Designing a minibinder for a MarR family regulator from Actinokineospora

The surface covered by this binder is the face of a helix, together with a neighbouring helix end and loop, on a MarR family DNA-binding transcriptional regulator from Actinokineospora. The binder has 66 residues.

Target sequence, possibly one domain of the protein: MTTQSPVRAHDTTTTPVPTACGTDPDAGVNTAVVAAVVDLQVALRQFDEWYAAARDLHPIDLRAVIVVGCHHRTENRYPTPSLVAARLCLTTSSATSLIARLTATGLLQRVRDDRDRRLVRVELTDTGWALLADHHVRLGGFLPRGGLSGPFAEWLAAVTAGIRGDHRPDTLAPTGPTTGHDDTGPGAGR

Starting binder: GRTAYRARVRPKTDPNPANAQRAYAIVEGDEILGVLNTGPAEGEYPFLIDLDEWEIELEEPVPIAQ

Predicted complex (target, then binder):
């Protein structure tokens, strides 16, 4: 049992012994961090709804632009439609319709894969990139001044990877309290 | 209102213009509000640059979706 859990009177199956169970010095900090992350999720969702409305976009269209533009970790930065569907928690048919609509409106475009010409990838157009840049700039305006945070950015990336299950198979997180995952992606709740 | 521009950017510590990367700048009036570097080294996310530490060359404007 990883003992970061709150060990107060609520511990698992064992009767507390008079020892100092629950002396994890980080317990209070971890609770506060989790609460802050949850509240941030709500705020980011609100921001995206407001931003999309200001641009006369559906919120899902904005999230698709974000997923496509922020994708990396491959030999090219363009996701497949299947990855877009997974990140947005859409069925295949819904993702196909969404990509077709965004292609027709000029935010996305399809590109054939160089190695397998039956495989299609989705990339942002210049207009899609401009939208993503504007979204980043507006969101960045909420960041505290002078916060250089390589370690903090690394921490956020690790949390994101954990949520996405990059270590699959069986971490399970102890209780990982998280979810049976309709997970929608990186932290812009949906 | 805001206008987007395609841009090329490089760190001020790198004097070689051939190392510039693709970016998109958001401008209002005479002020650059921010710049998203969209062509970093392979395998990196796009990121907002520090305007004080990067050279920025604006190119053609790009419409922002409405």
């Amino acid at each position: 049992m990883t003992t970061q859990s709150p060990v107060r009177a609520h511990d698992t199956t064992t009767t507390p012994v008079p020892t100092a169970c629950g002396t994890d010095p980080d317990a209070g900090v971890n609770t506060a961090v989790v609460a802050a992350v949850v509240d941030l999720q709500v705020a980011l969702r609100q921001f995206d709804e407001w931003y999309a409305a200001a641009r006369d976009l559906h919120p899902i269209d904005l999230r698709a632009v974000i997923v496509v533009g922020c994708h990396h970790r491959t030999e090219n930065r363009y996701p497949t439609p299947s990855l877009v569907a997974a990140r947005l928690c859409l069925t295949t048919s819904s993702a196909t319709s969404l990509i077709a609509r965004l292609t027709a409106t000029g935010l996305l475009q399809r590109v054939r894969d160089d190695r397998d010409r039956r495989l299609v990838r989705v990339e942002l157009t210049d207009t899609g990139w401009a939208l993503l840049a504007d979204h980043h700039v507006r969101l960045g305006g909420f960041l505290p001044r002078g916060g250089l945070s390589g370690p903090f950015a690394e921490w956020l990336a690790a949390v994101t990877a954990g949520i996405r299950g990059d270590h699959r198979p069986d971490t399970l997180a102890p209780t990982g309290p998280t979810t049976g995952h309709d997970d929608t992606g990186p932290g812009a709740g949906r | 209102g805001r206008t987007a521009y395609r841009a090329r950017v490089r760190p001020k510590t790198d004097p070689n213009p051939a190392n510039a990367q693709r970016a998109y700048a958001i401008v209002e009036g005479d002020e650059i509000l921010g710049v998203l570097n969209t062509g970093p080294a392979e395998g990196e996310y796009p990121f907002l640059i520090d305007l004080d530490e990067w050279e920025i060359e604006l190119e053609e404007p790009v419409p922002i979706a409405q």

The target's helical face runs from Asp126 to Arg138, with the adjoining loop around His72 and Arg73. The binder meets these with three strands and several loops. All structures and outcomes here are computed, not measured. Substitutions are always in the binder, and each variant is built on and compared with the running best.

Q: What does G39Q+P46T do?

A: The modelled interface deteriorates sharply, and no reliable pose emerges. Binder loop residue Pro46 had rested on target Trp129, while Gly39 had no stable contact. Glycine and proline both shape loops, so either replacement might disturb this one.

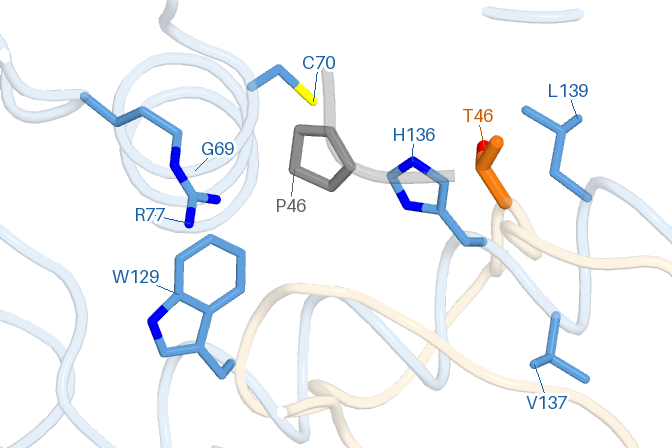
P46T laid onto the earlier pose near target Gly69, Cys70 and Trp129, with the old side chain gray, the new one orange and target residues blue. Here and below, any dashes link polar atoms that lie close in one sampled model; the description keeps to bonds found in a majority of the models.

Q: How does P46Y fare?

A: The modelled interface deteriorates. Tyrosine keeps the contact with target Trp129 and adds Gly69, Arg73, Leu132 and His136, but binder Leu36 loses His136. The large ring may crowd its neighbour, offsetting its wider reach.

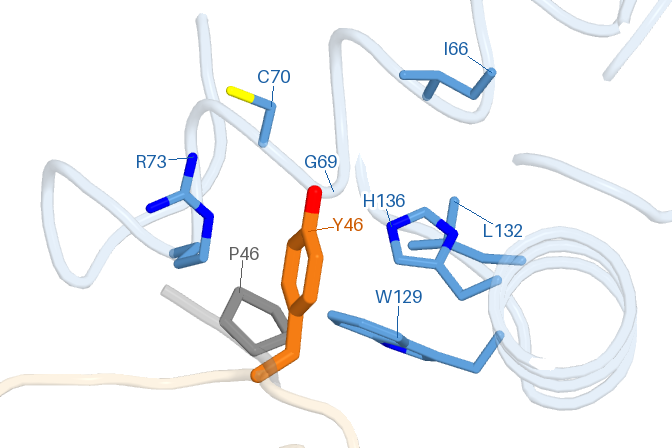
P46Y among target Gly69, Arg73, Trp129, Leu132 and His136.

Q: What follows from L36W?

A: A large deterioration of the modelled interface. Leu36, on the binder's third strand, sits against target Leu132, Ala133 and His136. Tryptophan loses Leu132, perhaps because its broad, flat ring cannot settle where leucine does.

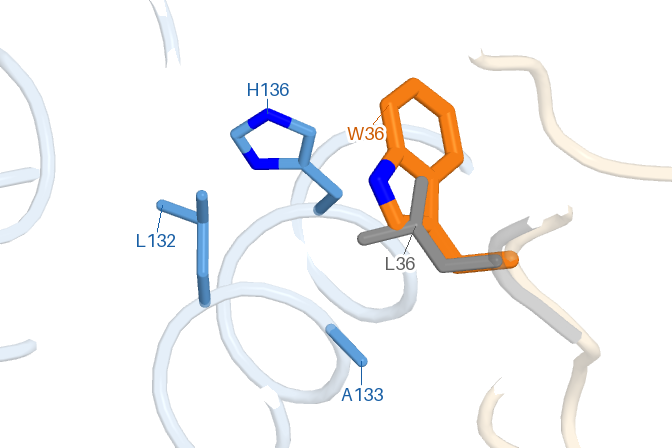
L36W beside target Leu132, Ala133 and His136.

Q: What about A41P+A65F?

A: The modelled interface improves, and this variant becomes the running best. Near the binder's C terminus, Ala65 only grazed the target, whereas Phe65 lies against Arg55 and Asp134; aromatic rings often pair well with arginine. Pro41 brushes the target's Arg73 region, where alanine had no stable contact, and may stiffen its own loop. Binder Tyr24, Glu42 and Ile64 gain contacts, while Ala4 loses target Ala130. Credit cannot be divided between the substitutions.

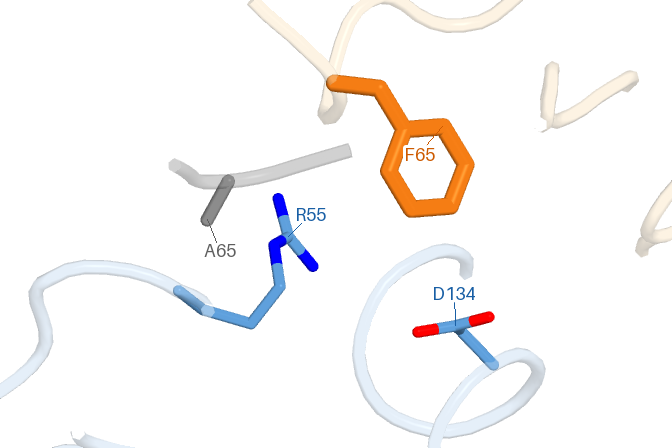
A65F beside target Arg55 and Asp134, with the old binder laid onto the new pose.

Q: What is the effect of Y45P?

A: The modelled interface improves, so Pro45 joins Pro41 and Phe65 in the running best. Tyr45 had been leaning on target Arg73; proline rests on His72. In the same binder loop, Gly43 gains a backbone hydrogen bond to His72, and Glu42 trades target Asn76 for contact with Thr74 and a hydrogen bond to the Glu75 backbone. Proline plausibly holds the loop in a shape suited to these bonds.

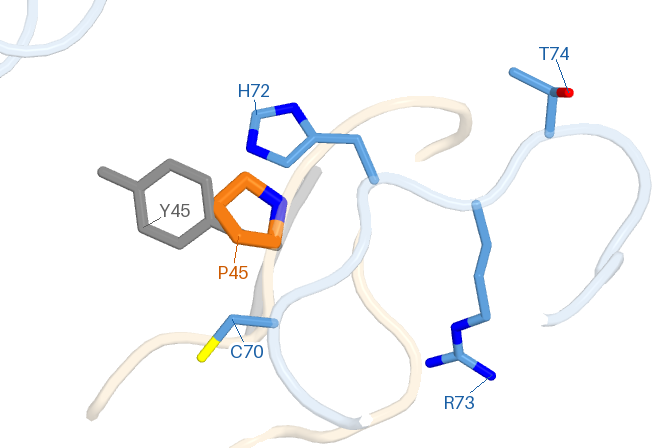
Y45P near target Cys70, His72, Arg73 and Thr74.

Q: How does the design respond to Y24V+T38Y?

A: Its modelled interface deteriorates. Tyr24, on the binder's second strand, hydrogen-bonds to target Asp126 and covers Trp129 and Ala130. Valine keeps the latter pair and adds Ala133, but loses Asp126. In the loop, Tyr38 stays on Trp129 without the backbone hydrogen bond that Thr38 made to target Arg73. Either loss could matter.

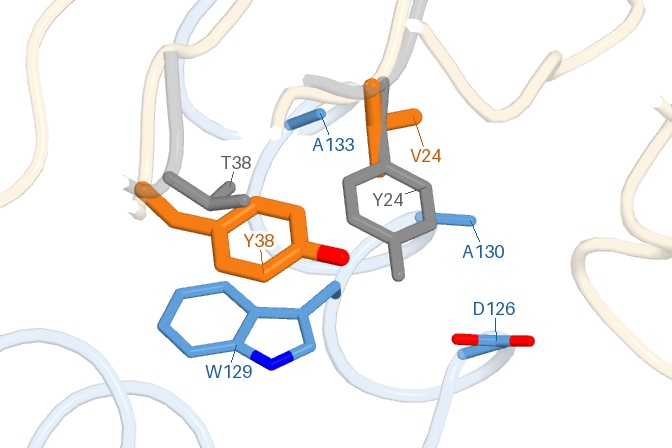
Y24V+T38Y with target Asp126, Trp129, Ala130 and Ala133.

Q: Where does Y24L+F65L lead?

A: To a deterioration of the modelled interface. Leu24 covers target Trp129 and Ala130 but has no hydroxyl for Asp126. Leu65 leaves Arg55 and Asp134 for target Leu57, Leu107, Thr127 and Leu131, while binder Val62 and Ile64 lose contacts. The new hydrophobic packing apparently does not compensate.

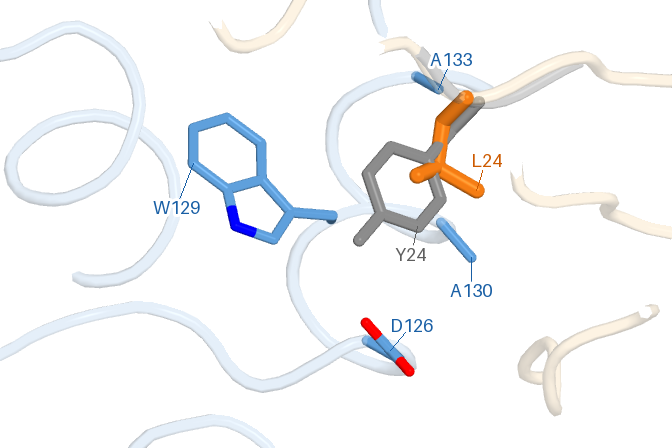
Y24L beside target Asp126, Trp129, Ala130 and Ala133.

Q: What happens with R2T+L36Q?

A: The modelled interface deteriorates greatly. Near the binder's N terminus, Thr2 gives up arginine's salt bridge to target Asp134 and hydrogen-bonds to Arg138. Gln36 loses Leu132 and puts a polar amide on a largely hydrophobic patch, a likely cost. Binder Thr38 and Glu42 also lose their hydrogen bonds to the target loop.

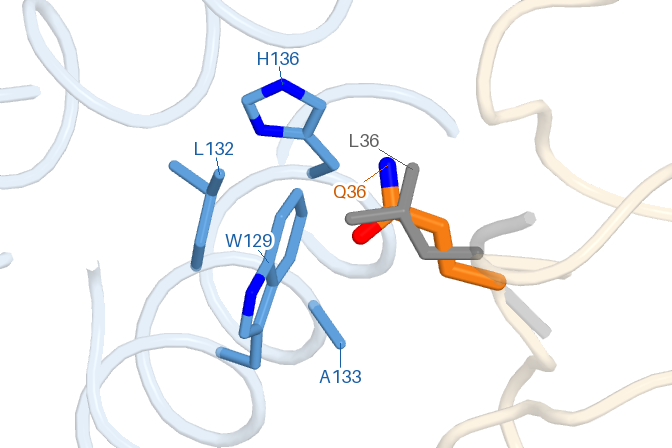
L36Q near target Trp129, Leu132, Ala133 and His136.

Q: And with L36Y+I64L?

A: Here the modelled interface deteriorates steeply. Tyr36 retains leucine's partners and adds target Trp129, while Leu64, in the binder's tail, keeps Ala130 and exchanges Thr127 for Arg55 and Asp134. The Thr38 and Glu42 hydrogen bonds disappear again. Reaching Leu132 is not enough in this variant; extra bulk may displace the binder's loop.

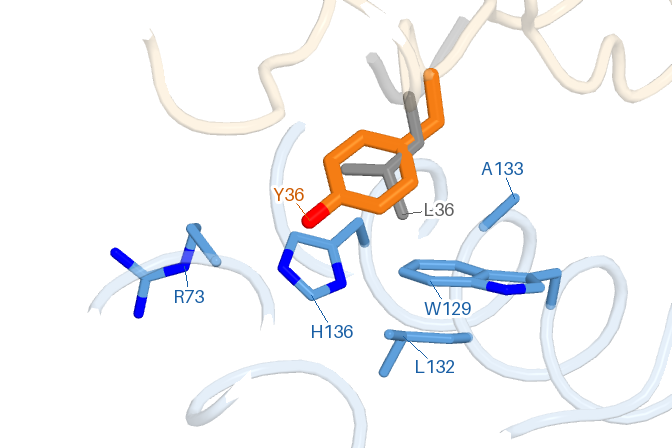
L36Y among target Arg73, Trp129, Leu132, Ala133 and His136.

Q: What comes of L36Q+E44Q?

A: The modelled interface deteriorates by a wide margin. Gln36 again misses target Leu132, and the same loop hydrogen bonds go. Binder loop residue Glu44 only skimmed target His72 and Arg73, and Gln44 has no lasting contact. L36Q, shared with an earlier variant of similar outcome, is the likelier cause.

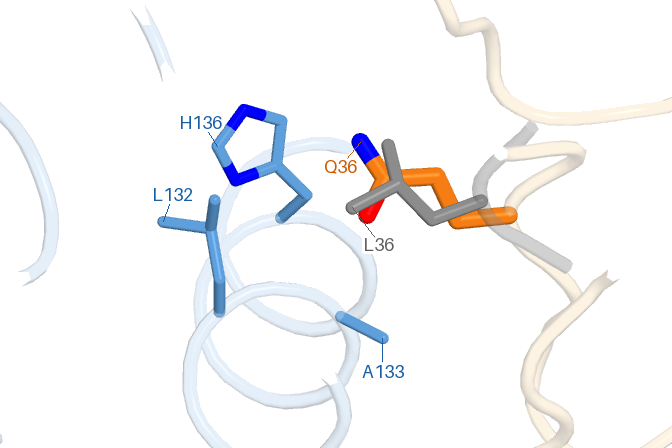
L36Q beside target Leu132, Ala133 and His136.

Q: What does R2M change?

A: The modelled interface holds about level, and the running best keeps Arg2. Methionine hardly reaches target Asp134, so the salt bridge goes, but so does the positive charge near target Arg138. These effects may cancel.

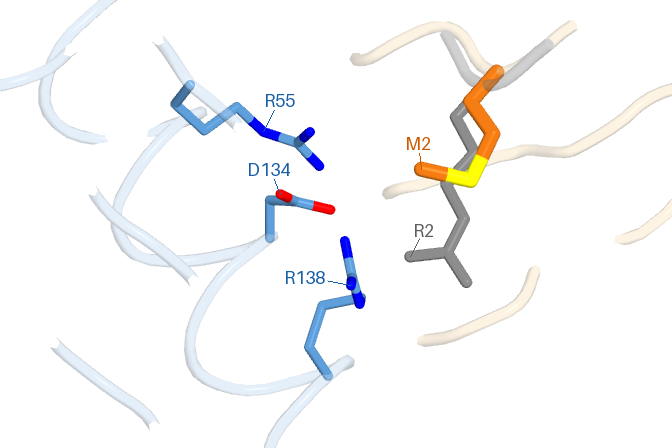
R2M near target Arg55, Asp134 and Arg138.

Q: How does Y24F+L48G turn out?

A: The modelled interface deteriorates. Phe24 preserves the ring's packing but cannot hydrogen-bond to target Asp126. Gly48 removes a binder loop side chain that covered target His136 and Val137. The binder shifts, and its Asn37 takes over from Thr38 in bonding to Arg73. Either substitution could be responsible.

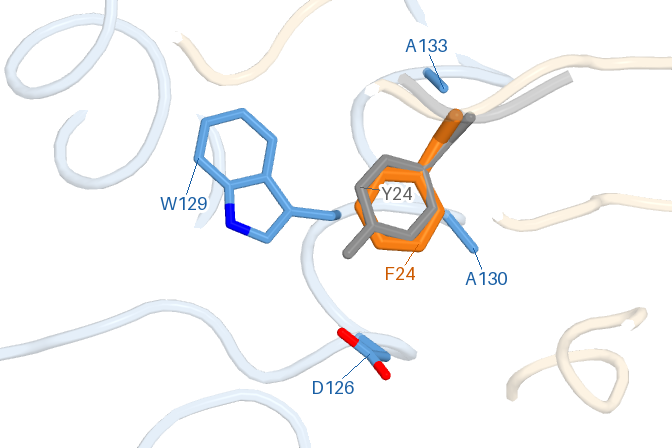
Y24F beside target Asp126, Trp129, Ala130 and Ala133.

Q: What does Y24G do?

A: The modelled interface deteriorates severely. Glycine loses target Asp126, Trp129 and Ala130, merely grazing Ala133, and binder Thr38 loses its bond to Arg73. A new salt bridge from binder Arg22 to Asp126 does not make up the difference. Tyrosine's ring probably matters alongside its hydroxyl, since variants keeping a hydrophobic side chain here suffer less.

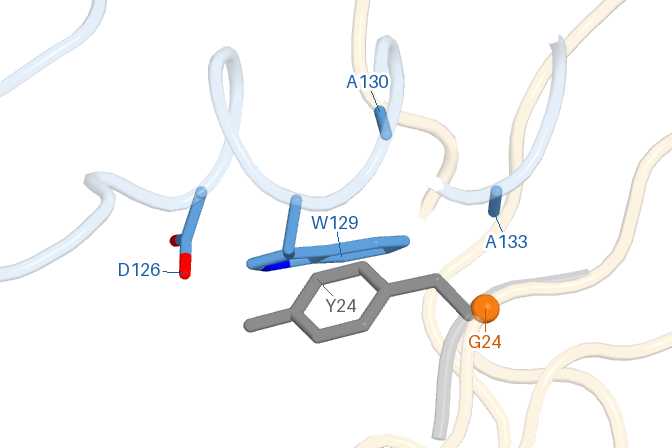
Y24G near target Asp126, Trp129, Ala130 and Ala133.

Q: How about L36I?

A: A large deterioration appears in the modelled interface. Isoleucine keeps target Ala133 and His136 but misses Leu132, the pose moves, and the Thr38 and Glu42 hydrogen bonds break. It matches leucine in size but branches nearer the backbone, suggesting that this site selects for shape as well as hydrophobicity.

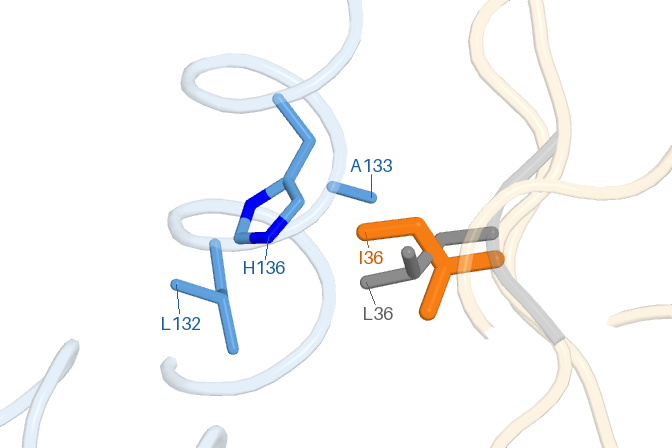
L36I beside target Leu132, Ala133 and His136.

Q: What results from L33R?

A: The modelled interface is essentially unchanged, and the running best stands. Both side chains at this third-strand position only brush target Val137, so the charge is probably accommodated in solvent.

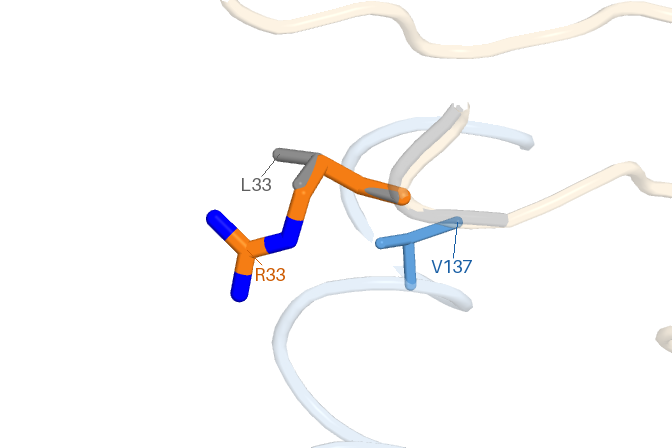
L33R near target Val137.

Q: How does L48F perform?

A: The modelled interface deteriorates heavily. Phenylalanine keeps target His136 and Val137 and adds Ala133, but binder Leu36 loses Leu132 and His136, moving toward Trp129, and Thr38 loses its bond to Arg73. The ring seems to push Leu36 out of place.

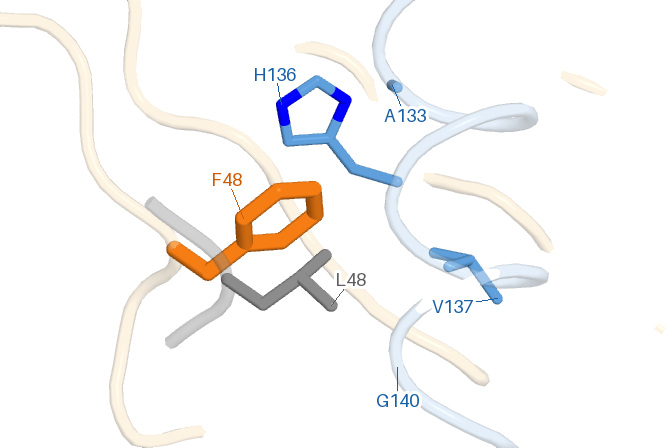
L48F among target Ala133, His136, Val137 and Gly140.

Q: What does P63L bring?

A: The modelled interface stays much the same, and the substitution is not kept. Proline and leucine in this part of the binder's tail both make only glancing contact with target Thr127, leaving little to gain or lose.

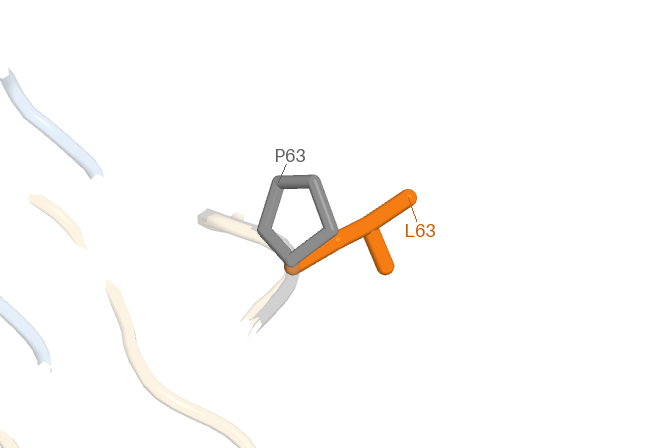
P63L, with no target residue close enough to be drawn.

The best design overall carries A41P+Y45P+A65F. Its modelled interface is greatly improved over the start and is predicted with confidence.

Final binder: GRTAYRARVRPKTDPNPANAQRAYAIVEGDEILGVLNTGPPEGEPPFLIDLDEWEIELEEPVPIFQ

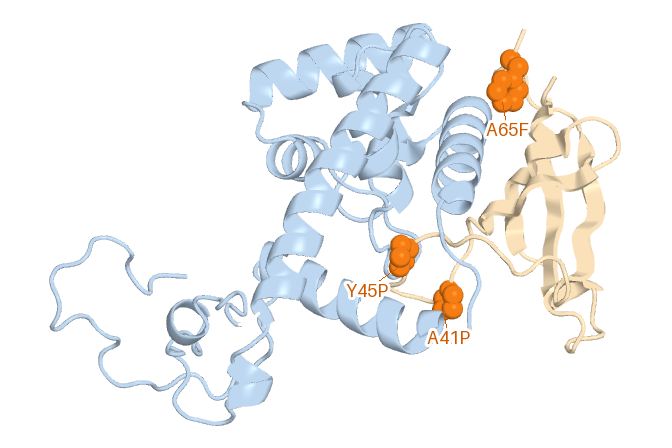
The final complex, with the target pale blue, the binder pale orange and side chains that differ from the start as orange spheres.

Against this target, the predictions favor a close fit along the helix: binder Leu36 on target Leu132, Ala133 and His136, Leu48 on His136 and Val137, and Tyr24 covering Trp129 and Ala130 while hydrogen-bonding to Asp126. Binder Ile26 and Arg6 also meet this helix, but are untested.

At the target's His72 to Glu75 loop, they favor Pro45 and Pro46 in a binder loop that places Thr38, Glu42 and Gly43 for hydrogen bonding. Phe65 against target Arg55 and Asp134 is favored together with Pro41. Binder positions 2, 33 and 63 tolerate the replacements tried singly.

The predictions argue against aromatic bulk at binder positions 36, 46 and 48, a polar or differently branched side chain at 36, and stripping away Tyr24. Extra contacts are of little use when they come at the expense of a neighbour's fit.